# Substitutions in a minibinder against a cyanobacterial response regulator

Our target is a response regulator receiver protein from Cyanophyceae.

Target sequence: MNYQKEKFTLLIANDDEDTRFLVKEALKEVRLAITSEFVENGEQVLDYLYRRGQYLGSSNWHQPDLILLDLNMPRLDGRETLTSIRSDPHLQQIPVVILTTSHRRGDILLCYRLGANSFISKPVTFEGLLEVMKTLCEYWFEIVSLPPDM

Starting minibinder: SPEEAAEKFLRLQFKTYDQSVKEYGSSEEEALEDFEAVIKKNPGLTTTLKKSPEELKEMFKKFLKENQ

The two are predicted to dock like this:
């Protein structure tokens, strides 16, 4: 039996409806088989990761291979969410990429100190967002997650 | 190719720091220092590209000069 991963699970946390729509559209252009789940705040991220609340008993649940996390969200923001993920030994290995509108040095430094794998300033154009999504998926699913084929 | 994917990811990191330098006045020296976090959190960059951390920083310095 082949050990190749059939699908990669991407969890996207962003409270902006337009951003979630554009990411959904960009993912249609990515050639990899990606299962995506969209949440609107940090509480929903944690509910998903712990399979609680609305995700209790979900039959299609998969642990994310990558989390795209916005910083500014209601209820539990991205900084608090990242801190919670990194504090749990069962979750701390999940790659987390911050995808947010800020490119302030202070925000970048804080996110890396909190344990982010990367910080990417969200482009304002669809073409830019498509480039970001293709790059992230190619890197994380082809290099970090896929078996070497050479 | 794995090298191509890793290089695209690396350049995406370059762009984020370049924006920080240009719009918020971080110095090139500060950006290079801060870039160390990218290397530490993404060890696949050095192994896949077969480049040392110092070589990756030199690529970033070159990028900053070319996009001034």
């Amino acid at each position: 039996m082949n050990y190749q991963k059939e699908k990669f699970t991407l969890l996207i946390a962003n409270d902006d409806e337009d951003t979630r729509f554009l990411v959904k559209e960009a993912l249609k252009e990515v050639r990899l088989a990606i299962t995506s789940e969209f949440v609107e705040n940090g509480e929903q991220v944690l509910d998903y990761l712990y399979r609680r609340g609305q995700y209790l008993g979900s039959s299609n649940w998969h642990q994310p291979d990558l989390i795209l996390l916005d910083l500014n969200m209601p209820r539990l923001d991205g900084r608090e969410t990242l801190t919670s993920i990194r504090s749990d030994p069962h979750l701390q290995q999940i790659p987390v990429v911050i995808l947010t509108t800020s490119h302030r040095r202070g925000d970048i430094l804080l996110c890396y100190r909190l344990g982010a794998n990367s910080f990417i300033s969200k482009p304002v154009t669809f073409e830019g967002l498509l480039e970001v999504m293709k790059t992230l998926c190619e890197y994380w699913f082809e290099i970090v997650s896929l078996p070497p084929d050479m | 190719s794995p090298e191509e994917a890793a290089e695209k990811f690396l350049r995406l990191q370059f762009k984020t720091y370049d924006q920080s330098v240009k719009e918020y006045g971080s110095s090139e020296e500060e950006a290079l220092e801060d870039f160390e976090a990218v290397i530490k959190k993404n060890p696949g960059l050095t192994t896949t590209l077969k480049k040392s951390p110092e070589e990756l920083k030199e690529m970033f310095k070159k990028f900053l000069k070319e996009n001034q």

The structures we discuss are models, and every effect on binding is a computed estimate that no experiment has tested.

## Trial 1

We begin with Q13Y + Y17R + E30R, which is predicted to diminish binding sharply. In the starting binder, Gln13 hydrogen-bonds to target Tyr112 and Ser118, Tyr17 rests against target Ile108, and Glu30 forms a salt bridge with target Arg105. The variant cannot be placed reliably. Extra positive charge near that arginine may hurt, but we cannot separate the substitutions. The starting design remains our best so far, the incumbent.

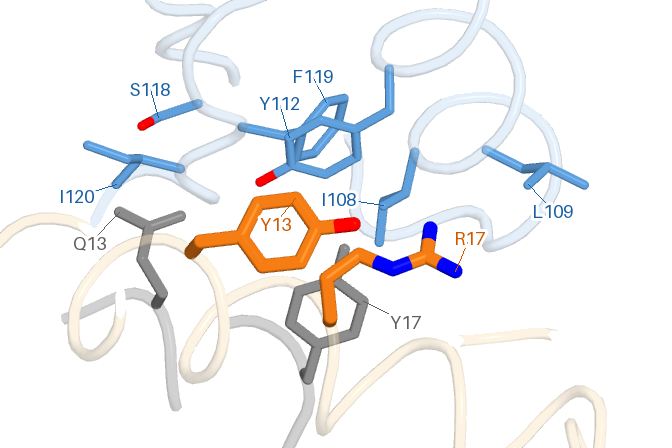
Q13Y and Y17R near target Ile108, Tyr112 and Ser118, with old side chains gray, new ones orange and target residues blue. In every panel, a dashed line is a polar contact in that particular model; the discussion ignores those that don't recur across predictions.

## Trial 2

With S26D + G44Q, predicted binding is improved. In a binder loop, Ser26 only grazes target Arg105, whereas Asp26 settles against it, bringing a complementary charge. In helix 3, Gln44 reaches target Ile143 and Val144, where glycine had no lasting contact. Either could account for the gain, and we carry both forward in the new incumbent.

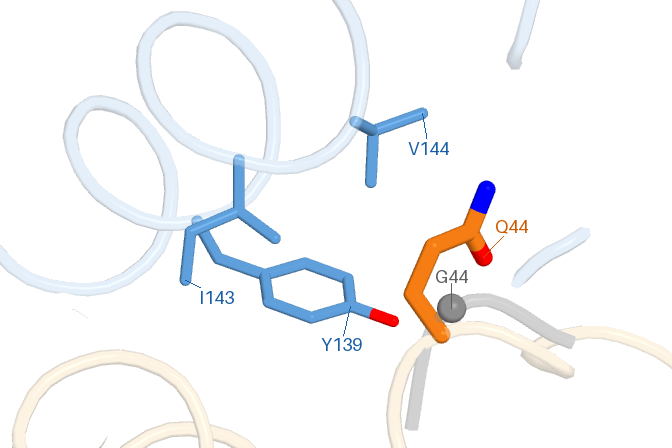
G44Q beside target Tyr139, Ile143 and Val144.

## Trial 3

E23Q + D26E + V38D is predicted to diminish binding greatly. The incumbent's Glu23 hydrogen-bonds to target His103, its Asp26 meets target Arg105, and its Val38 lies against target Tyr112. No dependable binding arrangement emerges for the variant. Burying a carboxylate at position 38 is a plausible culprit, since it must shed water beside an aromatic ring. We keep the incumbent.

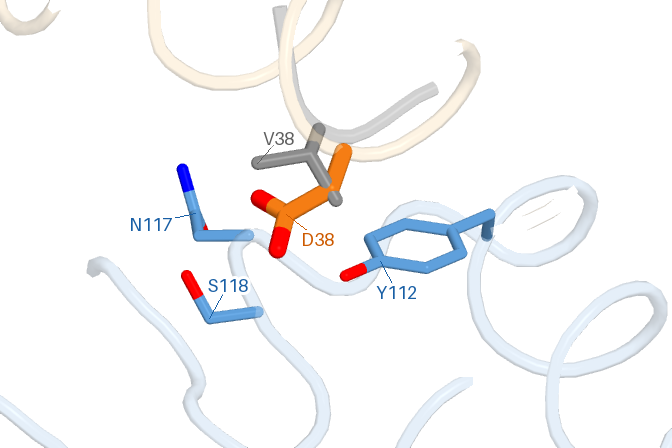
V38D with target Tyr112, Asn117 and Ser118.

## Trial 4

Next comes Y24M + L45Q, and predicted binding is essentially unchanged. The binder's Met24 covers target His103 and Arg104 as the tyrosine did, so an aromatic ring seems optional here. In helix 3, Gln45 gives up most of leucine's contact with target Tyr139, while binder Ala6 gains contact with that ring, perhaps compensating. Neither substitution is kept.

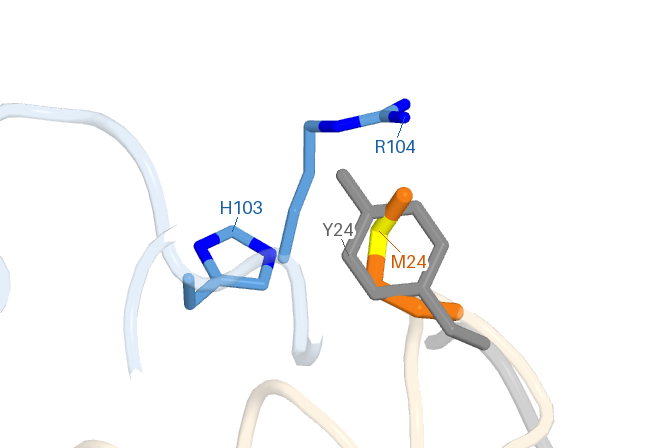
Y24M next to target His103 and Arg104.

## Trial 5

For F9V + K15H + Q19N, predicted binding is reduced. All lie in the binder's first helix. Phe9 spans target Ser118, Leu136 and Tyr139; the smaller valine keeps Tyr139 and touches Thr135, but no longer reaches the others. His15 loses a marginal contact with target Glu131, while Asn19 stays on target His103 and adds a hydrogen bond to Ser121. An underfilled hydrophobic site at position 9 may outweigh that addition. The incumbent stands.

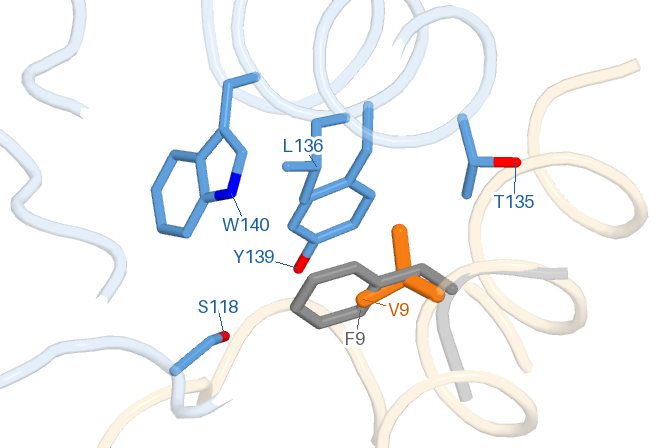
F9V among target Ser118, Thr135, Leu136, Tyr139 and Trp140.

## Trial 6

Q13W + Y24Q + V38F leaves predicted binding much reduced. The binder's Trp13 keeps the hydrogen bond to target Tyr112 but loses the one to Ser118. From helix 2, Phe38 presses on those same residues, extending valine's contact with Tyr112. Binder Gln24 trades packing on target His103 and Arg104 for a hydrogen bond to the His103 backbone. Two large rings may crowd one site, although the lost packing could also matter. We set this variant aside.

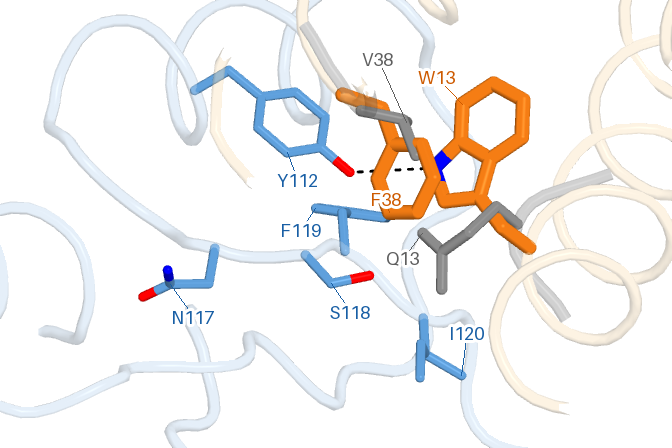
Q13W and V38F around target Tyr112, Ser118 and Phe119.

## Trial 7

Q13K + K15L + D34I is predicted to diminish binding substantially. The binder's Lys13 preserves glutamine's hydrogen bonds and adds one to the backbone of target Phe119. Leu15 loses the faint contact with target Glu131. In helix 2, Ile34 replaces a salt bridge to target Arg105 with packing across Arg105, Ile108 and Leu109.

These contacts do not readily explain so large a drop. Burying lysine's charge may be costly, and binder Leu12 and Thr16 lose packing on target Val132 and Phe119, respectively. The incumbent stays.

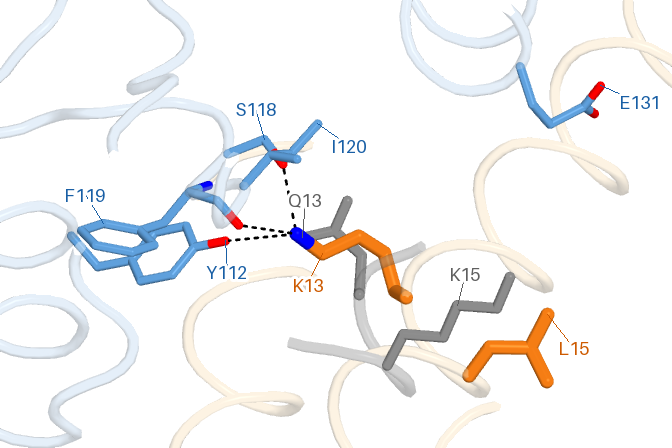
Q13K and K15L with target Tyr112, Ser118, Phe119 and Glu131.

## Trial 8

With L12K + D34N, predicted binding is severely reduced. The incumbent's Leu12 sits against target Val132 and Thr135, a largely nonpolar surface with little to offer lysine's charge. Its Asp34 pairs with target Arg105 through a charge that asparagine lacks. The variant finds no convincing placement, so these remain possible explanations only, and we keep neither substitution.

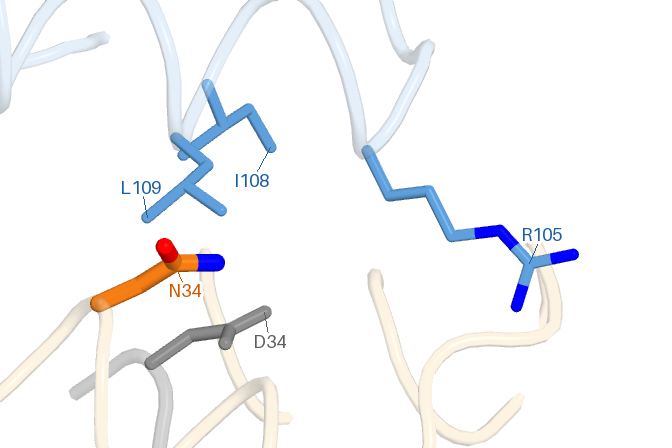
D34N near target Arg105, Ile108 and Leu109.

## Trial 9

K8R + A37E is predicted to diminish binding markedly. Binder Lys8, in helix 1, touches target Thr135, and Ala37, in helix 2, touches target Tyr112. Neither replacement holds a contact, and the binder shifts, losing the hydrogen bond from its Gln13 to Tyr112. I would suspect that a long, charged glutamate fits poorly where a methyl group sat, though arginine may contribute. We retain the incumbent.

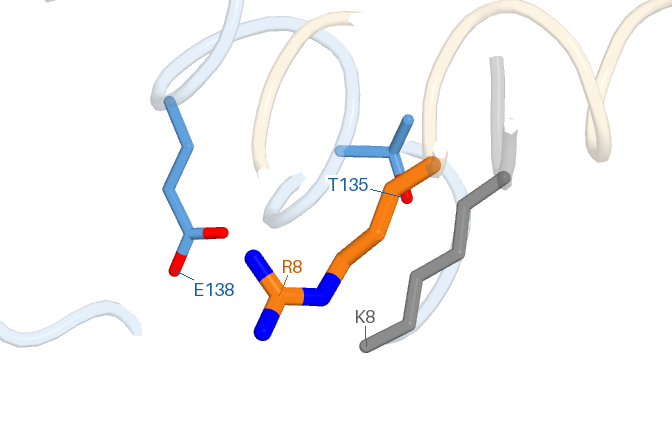
K8R beside target Thr135 and Glu138.

## Trial 10

After D26E + E30F, predicted binding is about the same. The binder's Glu26 lies against target Arg105, as aspartate did. Phe30 keeps the packing on that arginine but cannot form the salt bridge, and binder Gln13 loses its hydrogen bond to target Tyr112. An aromatic face can interact favorably with arginine, which may offset the missing charge pair. The incumbent is not displaced.

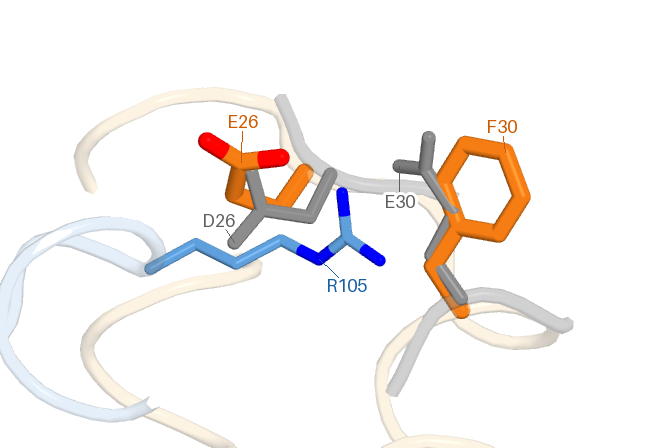
E30F and D26E around target Arg105.

## Trial 11

For S20K + E30H + Q44E, predicted binding is strongly reduced. The binder's small Ser20 hydrogen-bonds to the backbone of target His103 and Arg105; lysine merely brushes His103. Binder His30 loses target Arg105, and Glu44 loses target Ile143 and Val144. The binder docks differently, so some losses may follow from that movement. Lysine may simply be too long for serine's close approach. We keep the incumbent.

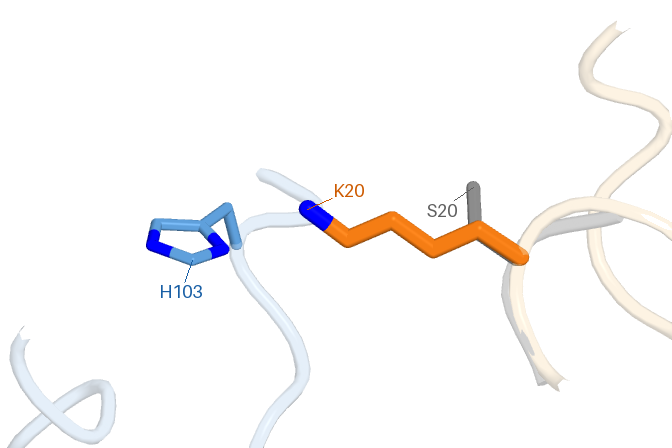
S20K near target His103, with the old binder superimposed on the new pose.

## Trial 12

A5L + D34K is predicted to diminish binding. Early in helix 1, Leu5 extends alanine's contact with target Glu138 to Glu142. Binder Lys34 lies on target Ile108 and Leu109, without aspartate's salt bridge to Arg105. Binder Asp26 now pairs with that arginine, but Gln19 and Ser20 lose their contacts with target His103. A positive charge beside Arg105 may unsettle this region. Neither substitution goes forward.

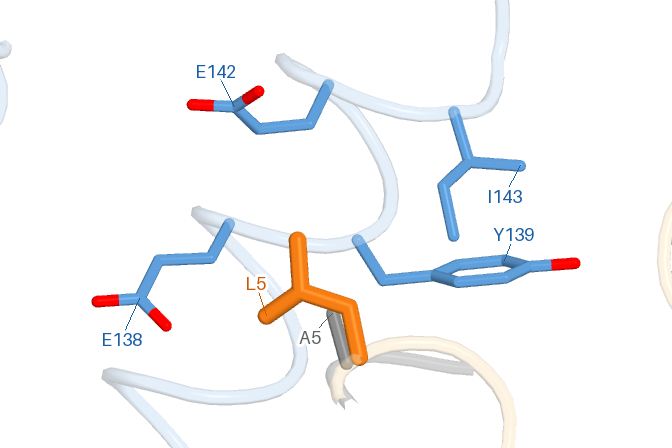
A5L with target Glu138, Tyr139, Glu142 and Ile143.

## Trial 13

With A6S + L12K + E30Q, predicted binding is heavily reduced. Binder Ala6 has only glancing contact with target Tyr139 and Ile143, while Gln30 removes the charge that pairs with target Arg105. As in trial 8, a design carrying Lys12 cannot be placed reliably. Since position 30 tolerated losing its charge in trial 10, suspicion falls on replacing Leu12 against target Val132. The incumbent holds.

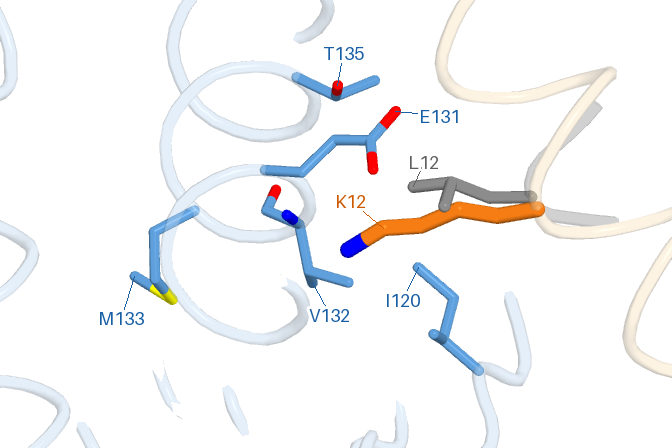
L12K near target Ile120, Val132 and Thr135, with the variant superimposed on the earlier design's pose.

## Trial 14

T16S + Q19K + K62D is predicted to diminish binding considerably. Binder Thr16 rests on target Phe119 and hydrogen-bonds to the Ser121 backbone; serine, a methyl group smaller, only skims this strand. Binder Lys19 loosens glutamine's contact with target His103 and approaches the like-charged Lys122. Position 62, in helix 4, stays clear of the target. The losses in helix 1 seem the likelier cause, and we discard the variant.

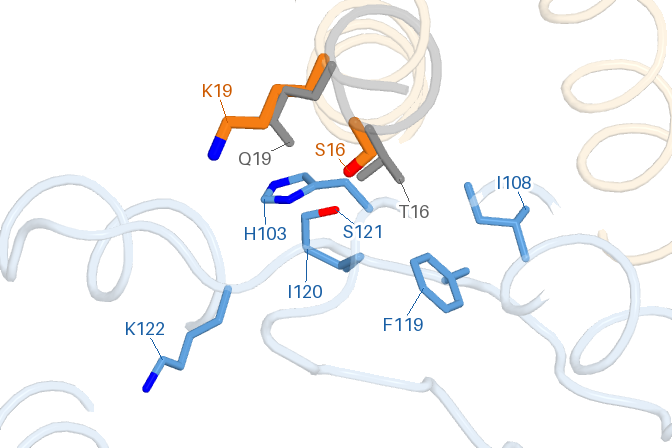
T16S and Q19K beside target His103, Phe119, Ser121 and Lys122.

## Trial 15

F9R + E30Y + D34A leaves predicted binding greatly reduced. Binder Arg9 hydrogen-bonds to target Ser118 and keeps Tyr139, but loses phenylalanine's contact with Leu136. Binder Tyr30 lies along target Gly106, Ile108 and Leu109, with backbone hydrogen bonds, and Ala34 retains only Leu109. Neither holds the former salt bridge to target Arg105. The new hydrogen bonds apparently cannot repay these losses and a charge in a hydrophobic site. The incumbent remains.

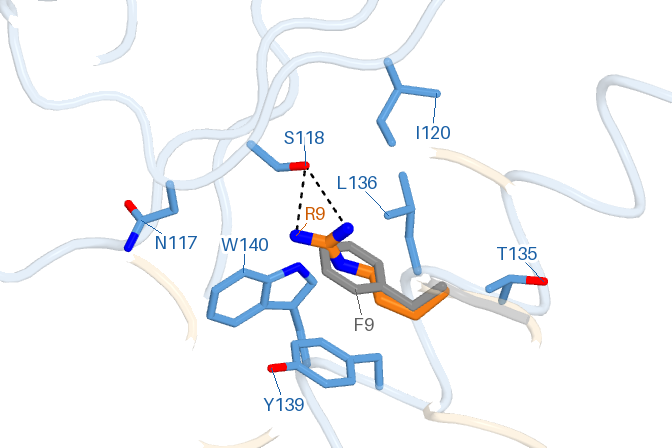
F9R among target Ser118, Leu136, Tyr139 and Trp140.

## Trial 16

D34L + V38L + K62Q is predicted to boost binding. Binder Leu34 exchanges the salt bridge for packing across target Arg105, Ile108 and Leu109. Leu38 keeps valine's contact with target Tyr112, which now hydrogen-bonds to binder Tyr17 instead of Gln13. Gln62 remains off the interface.

Better nonpolar coverage by helix 2 is a plausible reason. Ile34 made similar contacts in trial 7, though, with different companion substitutions and a much poorer outcome, so we cannot credit position 34 alone. All three substitutions enter the new incumbent.

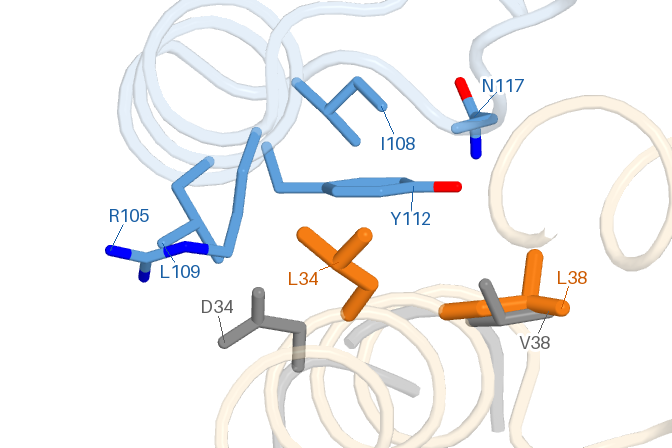
D34L and V38L against target Arg105, Ile108, Leu109 and Tyr112.

## The resulting design

The best design overall comes from trial 16 and carries S26D + D34L + V38L + G44Q + K62Q. Its interface is modeled with confidence, and predicted binding is much improved over the start.

Final minibinder: SPEEAAEKFLRLQFKTYDQSVKEYGDSEEEALELFEALIKKNPQLTTTLKKSPEELKEMFKQFLKENQ

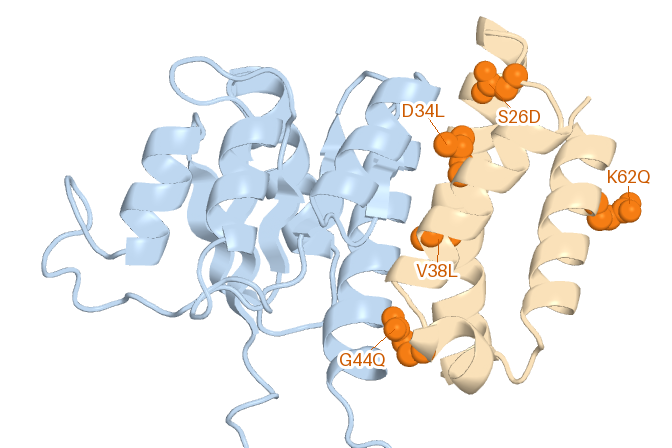
The whole final complex, with the target pale blue, the binder pale orange and side chains that differ from the start as orange spheres.

## What this target wants

Substitutions always came in groups, so these preferences are inferences. Along binder helix 1, the predictions favor a large hydrophobic Phe9 against target Leu136, Tyr139 and Trp140, and Leu12 against target Ile120, Val132 and Thr135. They favor compact hydrogen-bonding residues nearby: Gln13 for target Ser118, Thr16 for the strand around Ser121, and Ser20 for the backbone of His103 and Arg105.

In binder helix 2, they favor leucines at 34 and 38 and a small Ala37, covering target Ile108, Leu109 and Tyr112. Acidic binder residues at 26, 30 and 33 surround target Arg105, although Phe30 appears tolerable, as does Met24. In helix 3, Gln44 and Leu45 meet target Tyr139.

The predictions argue against charges at binder positions 9, 12, 37 and 38, bulky or charged replacements at 13 and 20, shrinking 9 or 16, and positive charges facing target Arg105. Above all, they favor preserving close hydrophobic packing, whose loss extra hydrogen bonds seldom appear to repay.